Mutating a nanobody against a HutD-family protein

The target was a HutD-family protein from Actinomycetes: MDGTAVLRWDDLTVTPWKNGGGSTRGLASSPSGSTLADFDWRVSVAEVGADGPFSAFPRIDRVIMLVDGGTMVLDVDGVAHTLGRFDSLAFDGEAATTCRLPSGPTRDLNLMTRRGRARGSLVAVDVAGQYETVVGEGDVAVLVALTPGLILAPGRGLGALDSVMRDRPGSLRISGTGTLAEIRISPQR

The starting nanobody, numbered sequentially rather than by an antibody scheme, was: QVQLQESGGGLVQAGGSLRLSCAASGINLEDYFMAWYRQTPGKQRERIAIIYEDGETDYVDSVKGRFTISRDDAKNTMYLQMNSLIPEDTAVYYCNLNRVTEGGQGPFWGRGTQVTVSS

The predicted pose of the binder on its target:
């Protein structure tokens, strides 16, 4: 398992929001020790419990995917976007963003990358039997289990919202039946 | 309670200039990035200029070289200097404040000020 880390959902630190409307779990960020003000990239899951604003992040490209809950409406610079389960939205981190939760609380997977330092993608992948992805030099992959039924290795099942991260060249293989989110991050210089 | 008030809009002939102001109360601007947006009827609101807390600025291409955003944190005021105005600049202009926090407060919007550029 060199260069591969398993991130268990129940082991992640929960940070409540200052406005009381939700909480965030950070999955991974770079550089090591970076803050919300200076990261090159950051992967997190937000639990959104109430209608309200989202933080803005200057100089950041942002992708949000709805990973739990029914429906979320994101108003981005005055334009409404409706997200259902596993839908995603890419938008500028500077955008004035608010949400409405017509179907109650949601969990949202967030990929944030600083322009000029990193770029990335976030896509849902259906697994039927097995899935393999290959990490190249300098790249990072984060695979987030969106459903139960995914297996990293014999005896190592992944529950929903458990993650596997690789930041060195090599392969990630997932077997079983379910859906995962694949996050890919590359440096941009 | 945070309030933003735009001023300086009005009617101007093409080629002319206007300076918009956005005065803030109930908040200290020092820690915010700030932006001007504009909206024409039937179109979506467009962010046209942004100034970060460190003073760096960015603009959409259609206003680069003609518009200048600035901030005076001691006066709790943001400005948009608009030069070489063209009829396509006709819109309601809004100021906007935001900052980085987990689950942040904001965005804060002004009520808007009309700019009309006649040919």
């Amino acid at each position: 398992m060199d260069g591969t880390a398993v991130l268990r959902w129940d082991d992640l630190t929960v940070t409540p929001w200052k406005n009381g409307g939700g909480s965030t779990r950070g999955l991974a960020s770079s550089p090591s020790g970076s803050t919300l003000a200076d990261f090159d990239w950051r992967v997190s899951v937000a639990e959104v419990g109430a209608d309200g604003p989202f933080s803005a992040f200057p100089r950041i490209d942002r992708v949000i995917m709805l990973v739990d809950g029914g429906t979320m409406v994101l108003d981005v610079d005055g334009v409404a976007h409706t997200l259902g389960r596993f839908d995603s939205l890419a938008f500028d981190g500077e955008a004035a963003t608010t949400c409405r939760l017509p179907s109650g609380p949601t969990r949202d997977l967030n990929l944030m990358t600083r322009r000029g330092r990193a770029r990335g993608s976030l896509v849902a992948v259906d697994v039927a039997g097995q899935y393999e992805t290959v990490v190249g030099e300098g790249d990072v992959a984060v695979l987030v289990a969106l459903t139960p039924g995914l297996i990293l290795a014999p005896g190592r099942g992944l529950g929903a919202l458990d993650s596997v991260m690789r930041d060195r060249p090599g392969s990630l293989r997932i077997s079983g039946t379910g859906t995962l989110a694949e996050i890919r991050i590359s440096p941009q210089r | 309670q945070v309030q933003l008030q735009e001023s300086g809009g009005g009617l101007v002939q093409a080629g002319g200039s206007l300076r918009l102001s956005c005065a803030a109360s109930g908040i200290n601007l020092e820690d915010y990035f700030m932006a001007w947006y504009r909206q024409t009827p039937g179109k979506q609101r467009e962010r046209i200029a942004i100034i970060y807390e460190d003073g760096e600025t960015d603009y959409v291409d259609s206003v680069k070289g003609r518009f200048t955003i600035s901030r005076d944190d001691a006066k709790n005021t943001m400005y948009l200097q608009m030069n070489s105005l063209i009829p396509e600049d006709t819109a309601v202009y809004y100021c906007n404040l935001n900052r980085v926090t987990e689950g942040g407060q904001g965005p804060f919007w002004g009520r808007g000020t009309q700019v009309t550029v006649s040919s």

All structures and binding effects described here were computed, and none was measured.

The first variant carried F33V in CDR1, and its predicted affinity decreased sharply from that of the starting design, which served as the reference. The binder's Phe33 had rested against the target's Ala56, Pro58 and Glu94. With valine, no reliable model of the complex emerged. A small, branched side chain probably could not cover the surface that the flat ring had spanned.

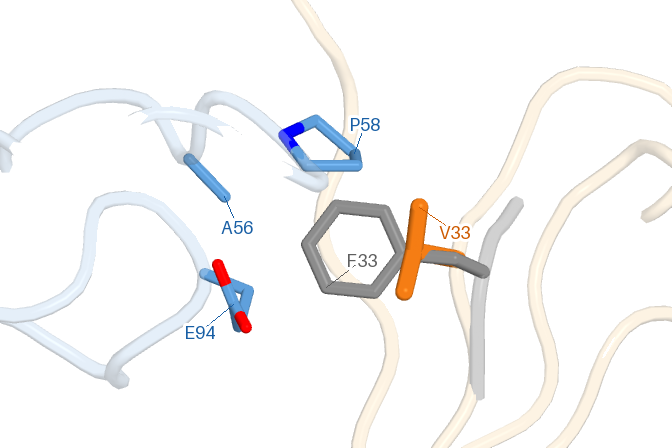
F33V beside target Ala56, Pro58 and Glu94, with the old side chain in gray, the new one in orange and target residues in blue. Only one of the repeated predictions is pictured each time, with dashes for its possible hydrogen bonds; the text follows the consensus of the predictions, so the two can differ.

T101K, in CDR3, also brought a large decrease in predicted affinity. The binder's Thr101 had formed a hydrogen bond involving backbone atoms with target Ser55, and the lysine variant could not be placed on the target with confidence. Lysine has the same backbone groups, so its length or charge may have disturbed the loop's fit.

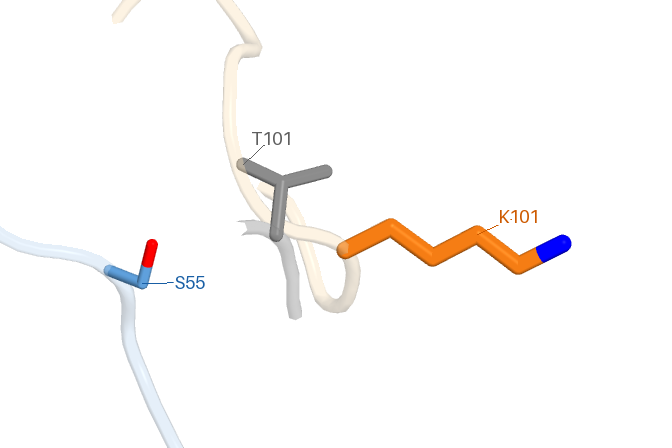
T101K next to target Ser55.

With Y52Q/E102F, predicted affinity decreased steeply. In the reference, Tyr52 of CDR2 lay against target Pro58 and Arg59 and hydrogen-bonded to Glu94, while Glu102 of CDR3 hydrogen-bonded to target Thr24 and touched Leu36. The variant gave up an aromatic ring at one site and a polar group at the other. Its binding arrangement was uncertain, and either mutation could have been responsible.

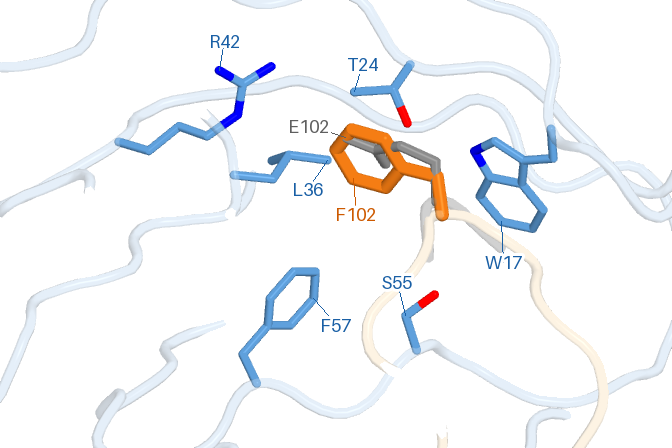
E102F among target Trp17, Thr24, Leu36, Arg42, Ser55 and Phe57.

Predicted affinity decreased for D54E/G104W, in CDR2 and CDR3 respectively. The binder's Asp54 had formed a salt bridge with target Arg59, and its Gly104 a backbone hydrogen bond with target Ser55. No dependable structure was obtained for the variant. Glutamate preserved the charge, which made the bulky tryptophan the more obvious suspect, but the two were not tested separately.

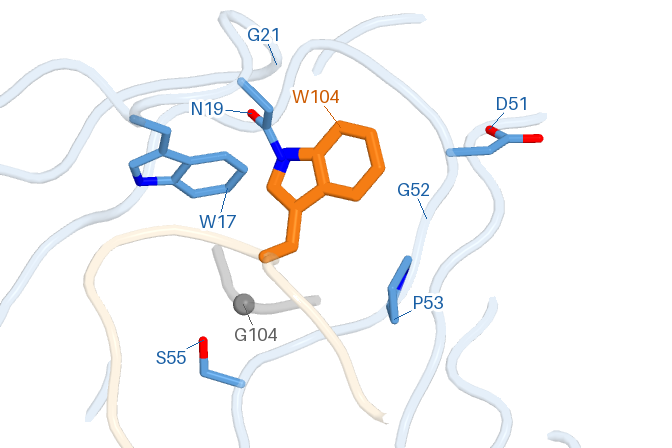
G104W near target Trp17, Asn19, Pro53 and Ser55.

E56D/Q105E increased predicted affinity. In CDR2, the shorter Asp56 kept the salt bridge that Glu56 had made with target Arg59. In CDR3, Gln105 had lacked a consistent partner, and Glu105 only grazed target Pro53. Nearby, the binder's Glu102 gained contact with target Trp17, and its Gly104 gained a backbone hydrogen bond to target Asn19. A better-seated CDR3 could account for the gain, although neither mutation could be credited alone. Both were carried forward in the new reference.

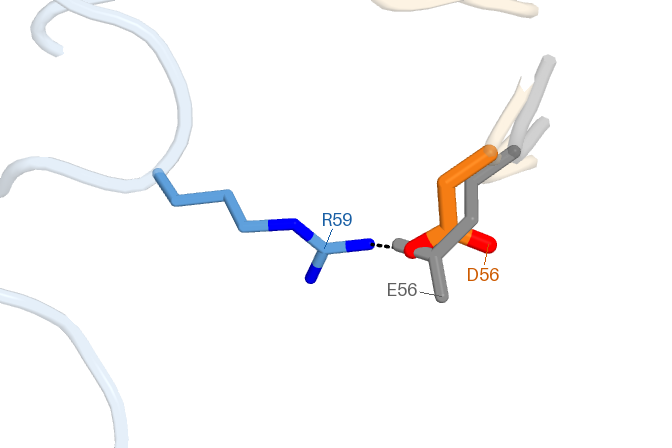
E56D beside target Arg59.

The CDR3 pair V100M/P107L left predicted affinity essentially unchanged. Like valine, Met100 touched target Phe57 and Pro58, but it exchanged Leu36 for Ala37. Leu107 kept proline's contact with target Ala96 and exchanged Thr98 for Pro53. The binder's framework Tyr37 gained a hydrogen bond to the backbone of target Ala96, while the bond from Gly104 to target Asn19 disappeared. These nonpolar replacements seemed to trade contacts evenly, and neither was kept.

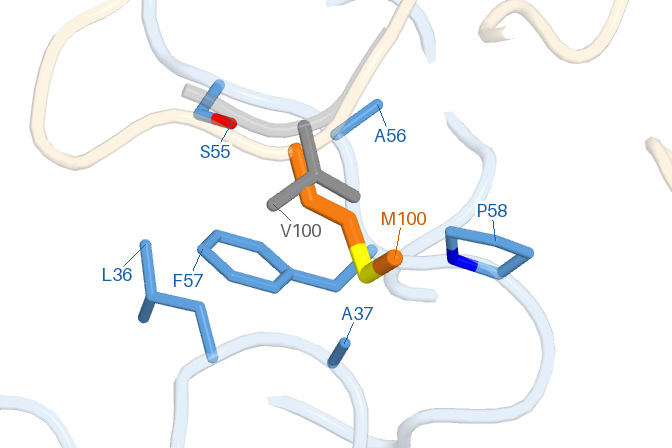
V100M with target Leu36, Ala37, Phe57 and Pro58.

R99A, also in CDR3, decreased predicted affinity. The binder's Arg99 had only brushed target Ser55 and Ala56, and alanine still brushed Ala56. The surrounding loop changed more: Glu102 and Gly104 gained backbone hydrogen bonds to target Ser55 and Gly103 gained one to target Asn19, while Gly104 lost its bond to Asn19 and Val100 lost target Leu36. Arginine may therefore have helped shape the loop despite making little direct contact.

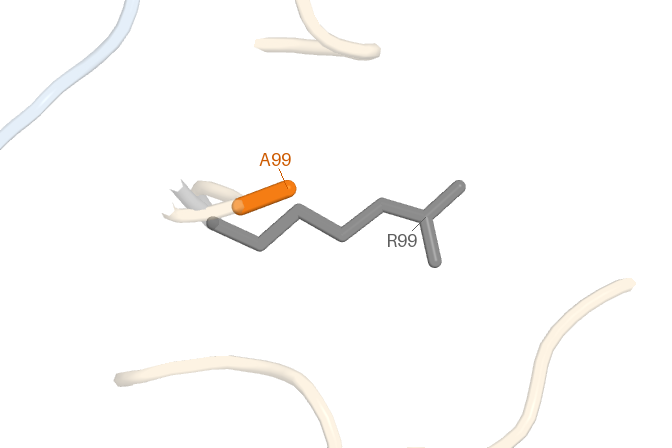
R99A, with no target residue near enough to be drawn.

When F33I was introduced, predicted affinity decreased greatly. Of the phenylalanine's target partners, Ala56, Pro58 and Glu94, isoleucine retained only Pro58. The binder's Tyr37 gained a hydrogen bond to the target's Ala96 backbone and its Pro107 reached target Pro53, but these did not compensate. Together with the valine result, this suggested that the site needed the breadth of a ring as well as hydrophobicity.

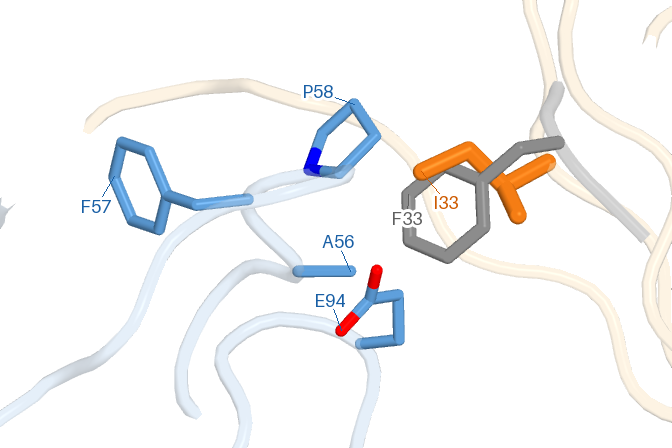
F33I against target Ala56, Phe57, Pro58 and Glu94.

P107D made no appreciable difference to predicted affinity. The binder's proline had sat against target Ala96 and Thr98, whereas aspartate made only glancing contact with Pro53. The binder's Glu105 also came to lie against target Lys18. Proline's contacts thus appeared dispensable or easily offset, and the reference was retained.

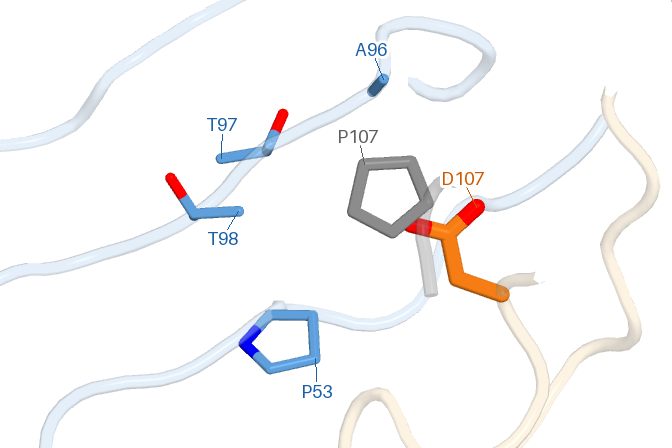
P107D near target Pro53, Ala96, Thr97 and Thr98.

Predicted affinity also held steady with E53R/D56N in CDR2. The binder's Glu53 had scarcely reached target Pro58, and arginine found no lasting partner. Neutral Asn56 gave up the salt bridge to target Arg59 and remained only loosely in touch with it. That bridge seemed nonessential, perhaps because the binder's Asp54 was still available to pair with the same arginine. Neither mutation was adopted.

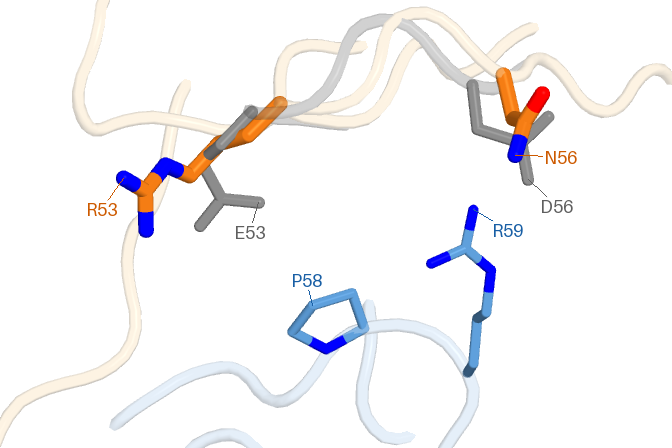
E53R/D56N beside target Pro58 and Arg59.

For D56E/G104N, predicted affinity was about level with the reference, which stayed in place. The restored Glu56 bridged to target Arg59 just as aspartate had. Asn104 touched target Trp17 and hydrogen-bonded to Asn19, glycine's former partner. The binder's Thr101 and Glu105 gained hydrogen bonds to target Ser55, and its Tyr37 gained one to the target's Ala96 backbone. Against this, Glu102 lost target Trp17, and Pro107 lost target Ala96 and Thr98. Position 104 could evidently accommodate a modest polar side chain in this combination.

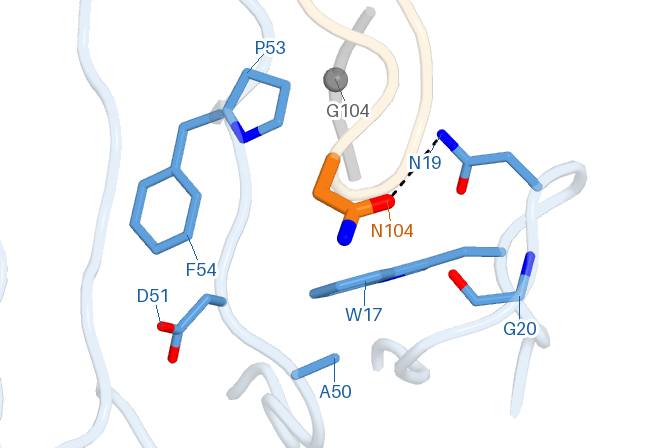
G104N among target Trp17, Asn19, Pro53 and Phe54.

Y52F decreased predicted affinity. The binder's ring still lay against target Pro58 and Arg59, but without its hydroxyl it could not hydrogen-bond to Glu94. Farther away, Glu102 lost contact with target Trp17 and Pro107 with target Thr98. Because the mutation removed only the hydroxyl, the bond to the target's carboxylate was the likeliest reason to prefer tyrosine.

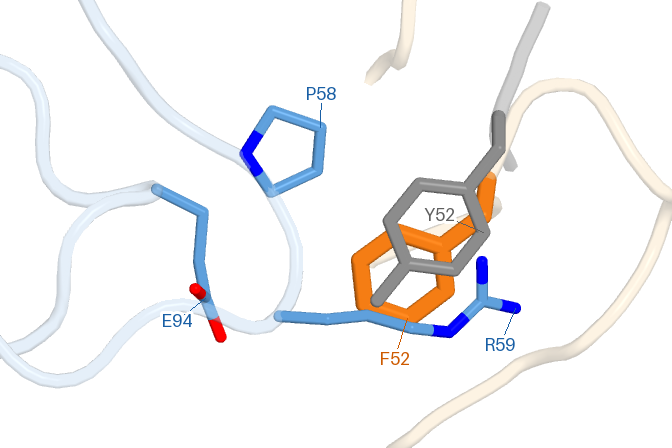
Y52F with target Pro58, Arg59 and Glu94.

P107N produced a large increase in predicted affinity. Asparagine gave up proline's contacts with target Ala96 and Thr98 and only skimmed Pro53. In the binder's framework, Tyr37 settled against target Ala96 and hydrogen-bonded to its backbone, and Gln44 reached target Gly78. Meanwhile, Glu102 lost target Trp17 and Gly104 lost its bond to target Asn19.

Replacing the rigid proline may have let the framework sit closer, with a neutral amide suiting the site better than aspartate's charge or leucine's hydrocarbon. The contacts did not fully explain the gain, however, since the same Tyr37 bond had appeared in variants that did not improve. This variant, now carrying E56D/Q105E/P107N, became the reference.

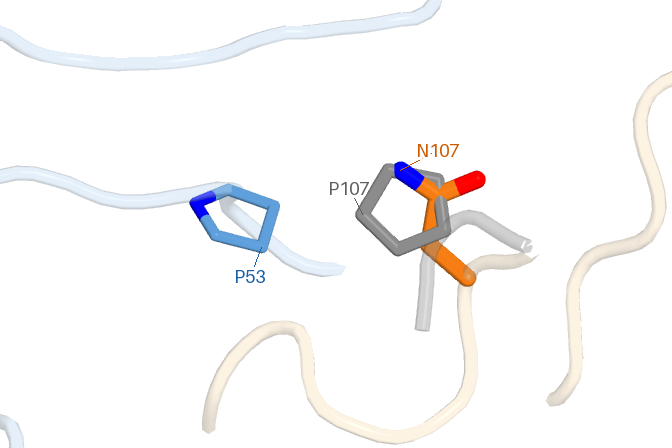
P107N near target Pro53, with the earlier binder superimposed on the new pose.

With V100F, predicted affinity decreased markedly. The binder's valine had nestled against target Leu36, Phe57 and Pro58. Phenylalanine kept the first two and reached Ser55, but lost Pro58. Methionine, tolerated earlier alongside P107L, had preserved the Pro58 contact, so a rigid ring probably fitted poorly where a compact or flexible side chain could adapt.

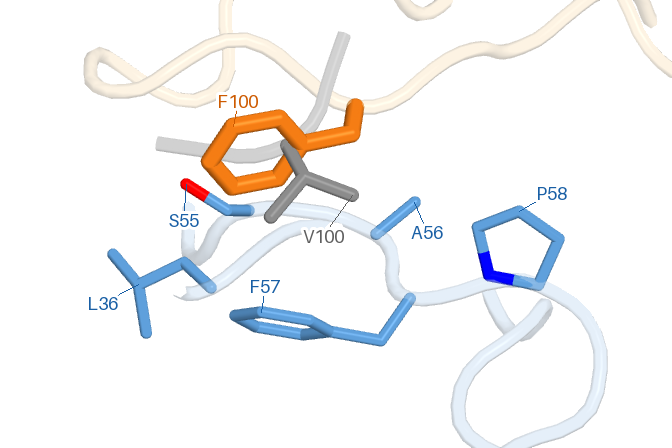
V100F among target Leu36, Ser55, Ala56, Phe57 and Pro58.

E30R, in CDR1, had little effect on predicted affinity and was not kept. Neither glutamate nor arginine made sustained contact with the target, which probably explained why even a charge reversal was tolerated.

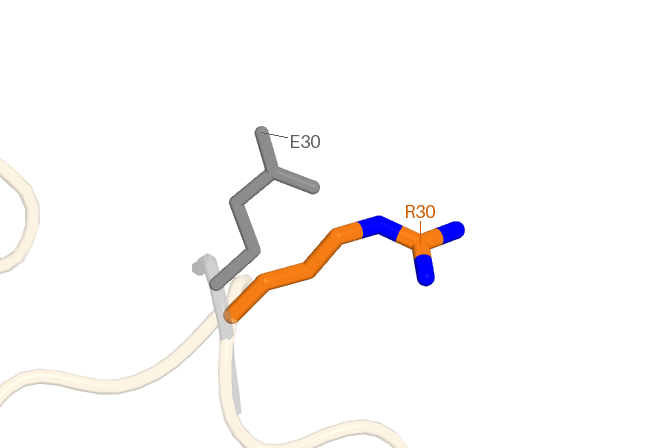
E30R, with no target residue close enough to be shown.

E53I/E105F led to a decrease in predicted affinity. Ile53 lost the faint contact that glutamate had made with target Pro58. In the current reference, the binder's Glu105 lay against target Lys18 and Asn19 and hydrogen-bonded to the Lys18 backbone, whereas phenylalanine only rested against Lys18. A new hydrogen bond from Thr101 to target Ser55 and renewed contact between Glu102 and target Trp17 did not make up the difference. As position 53 had earlier accepted arginine in another pair, the lost polar contact at 105 was the likelier cause, though it was not isolated.

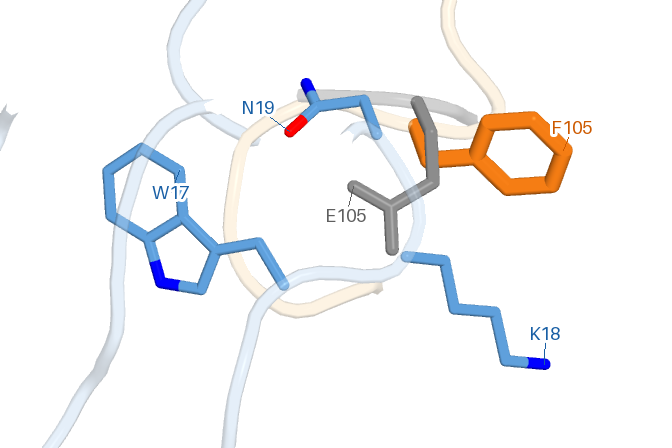
E105F beside target Trp17, Lys18 and Asn19.

The best design overall carried E56D/Q105E/P107N, with a confidently modelled interface and a predicted affinity far above that of the starting nanobody.

Its sequence was: QVQLQESGGGLVQAGGSLRLSCAASGINLEDYFMAWYRQTPGKQRERIAIIYEDGDTDYVDSVKGRFTISRDDAKNTMYLQMNSLIPEDTAVYYCNLNRVTEGGEGNFWGRGTQVTVSS

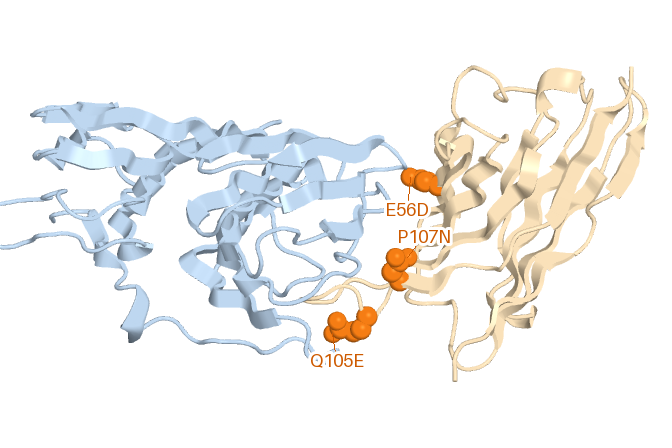
The final complex, with the target in pale blue, the binder in pale orange and the mutated side chains as orange spheres.

The predictions favored a binder that fitted closely around the target loop from Ser55 to Arg59 and the neighboring Glu94. This called for phenylalanine at binder position 33, tyrosine with its hydroxyl at 52, and a compact or flexible nonpolar side chain at 100. Acidic residues at binder positions 54 and 56 paired with target Arg59, although the charge at 56 appeared optional.

In CDR3, the predictions favored keeping Arg99 and Thr101, with glycine or a modest polar residue at 104, glutamate at 105 facing target Lys18 and Asn19, and asparagine at 107. Glu102 joined target Thr24 and Arg42 in the final model. The framework also contributed, though it was never mutated: Tyr37 bonded to target Asp77 and Ala96, Arg47 bridged to target Asp77 and Asp92, and Trp109 lay against target Ala96.

The changes to avoid, according to the predictions, were branched aliphatic residues at binder position 33, phenylalanine at 52 or 100, alanine at 99 and lysine at 101. Aromatic residues at 102, 104 and 105 were also suspect, but each was seen only alongside another mutation.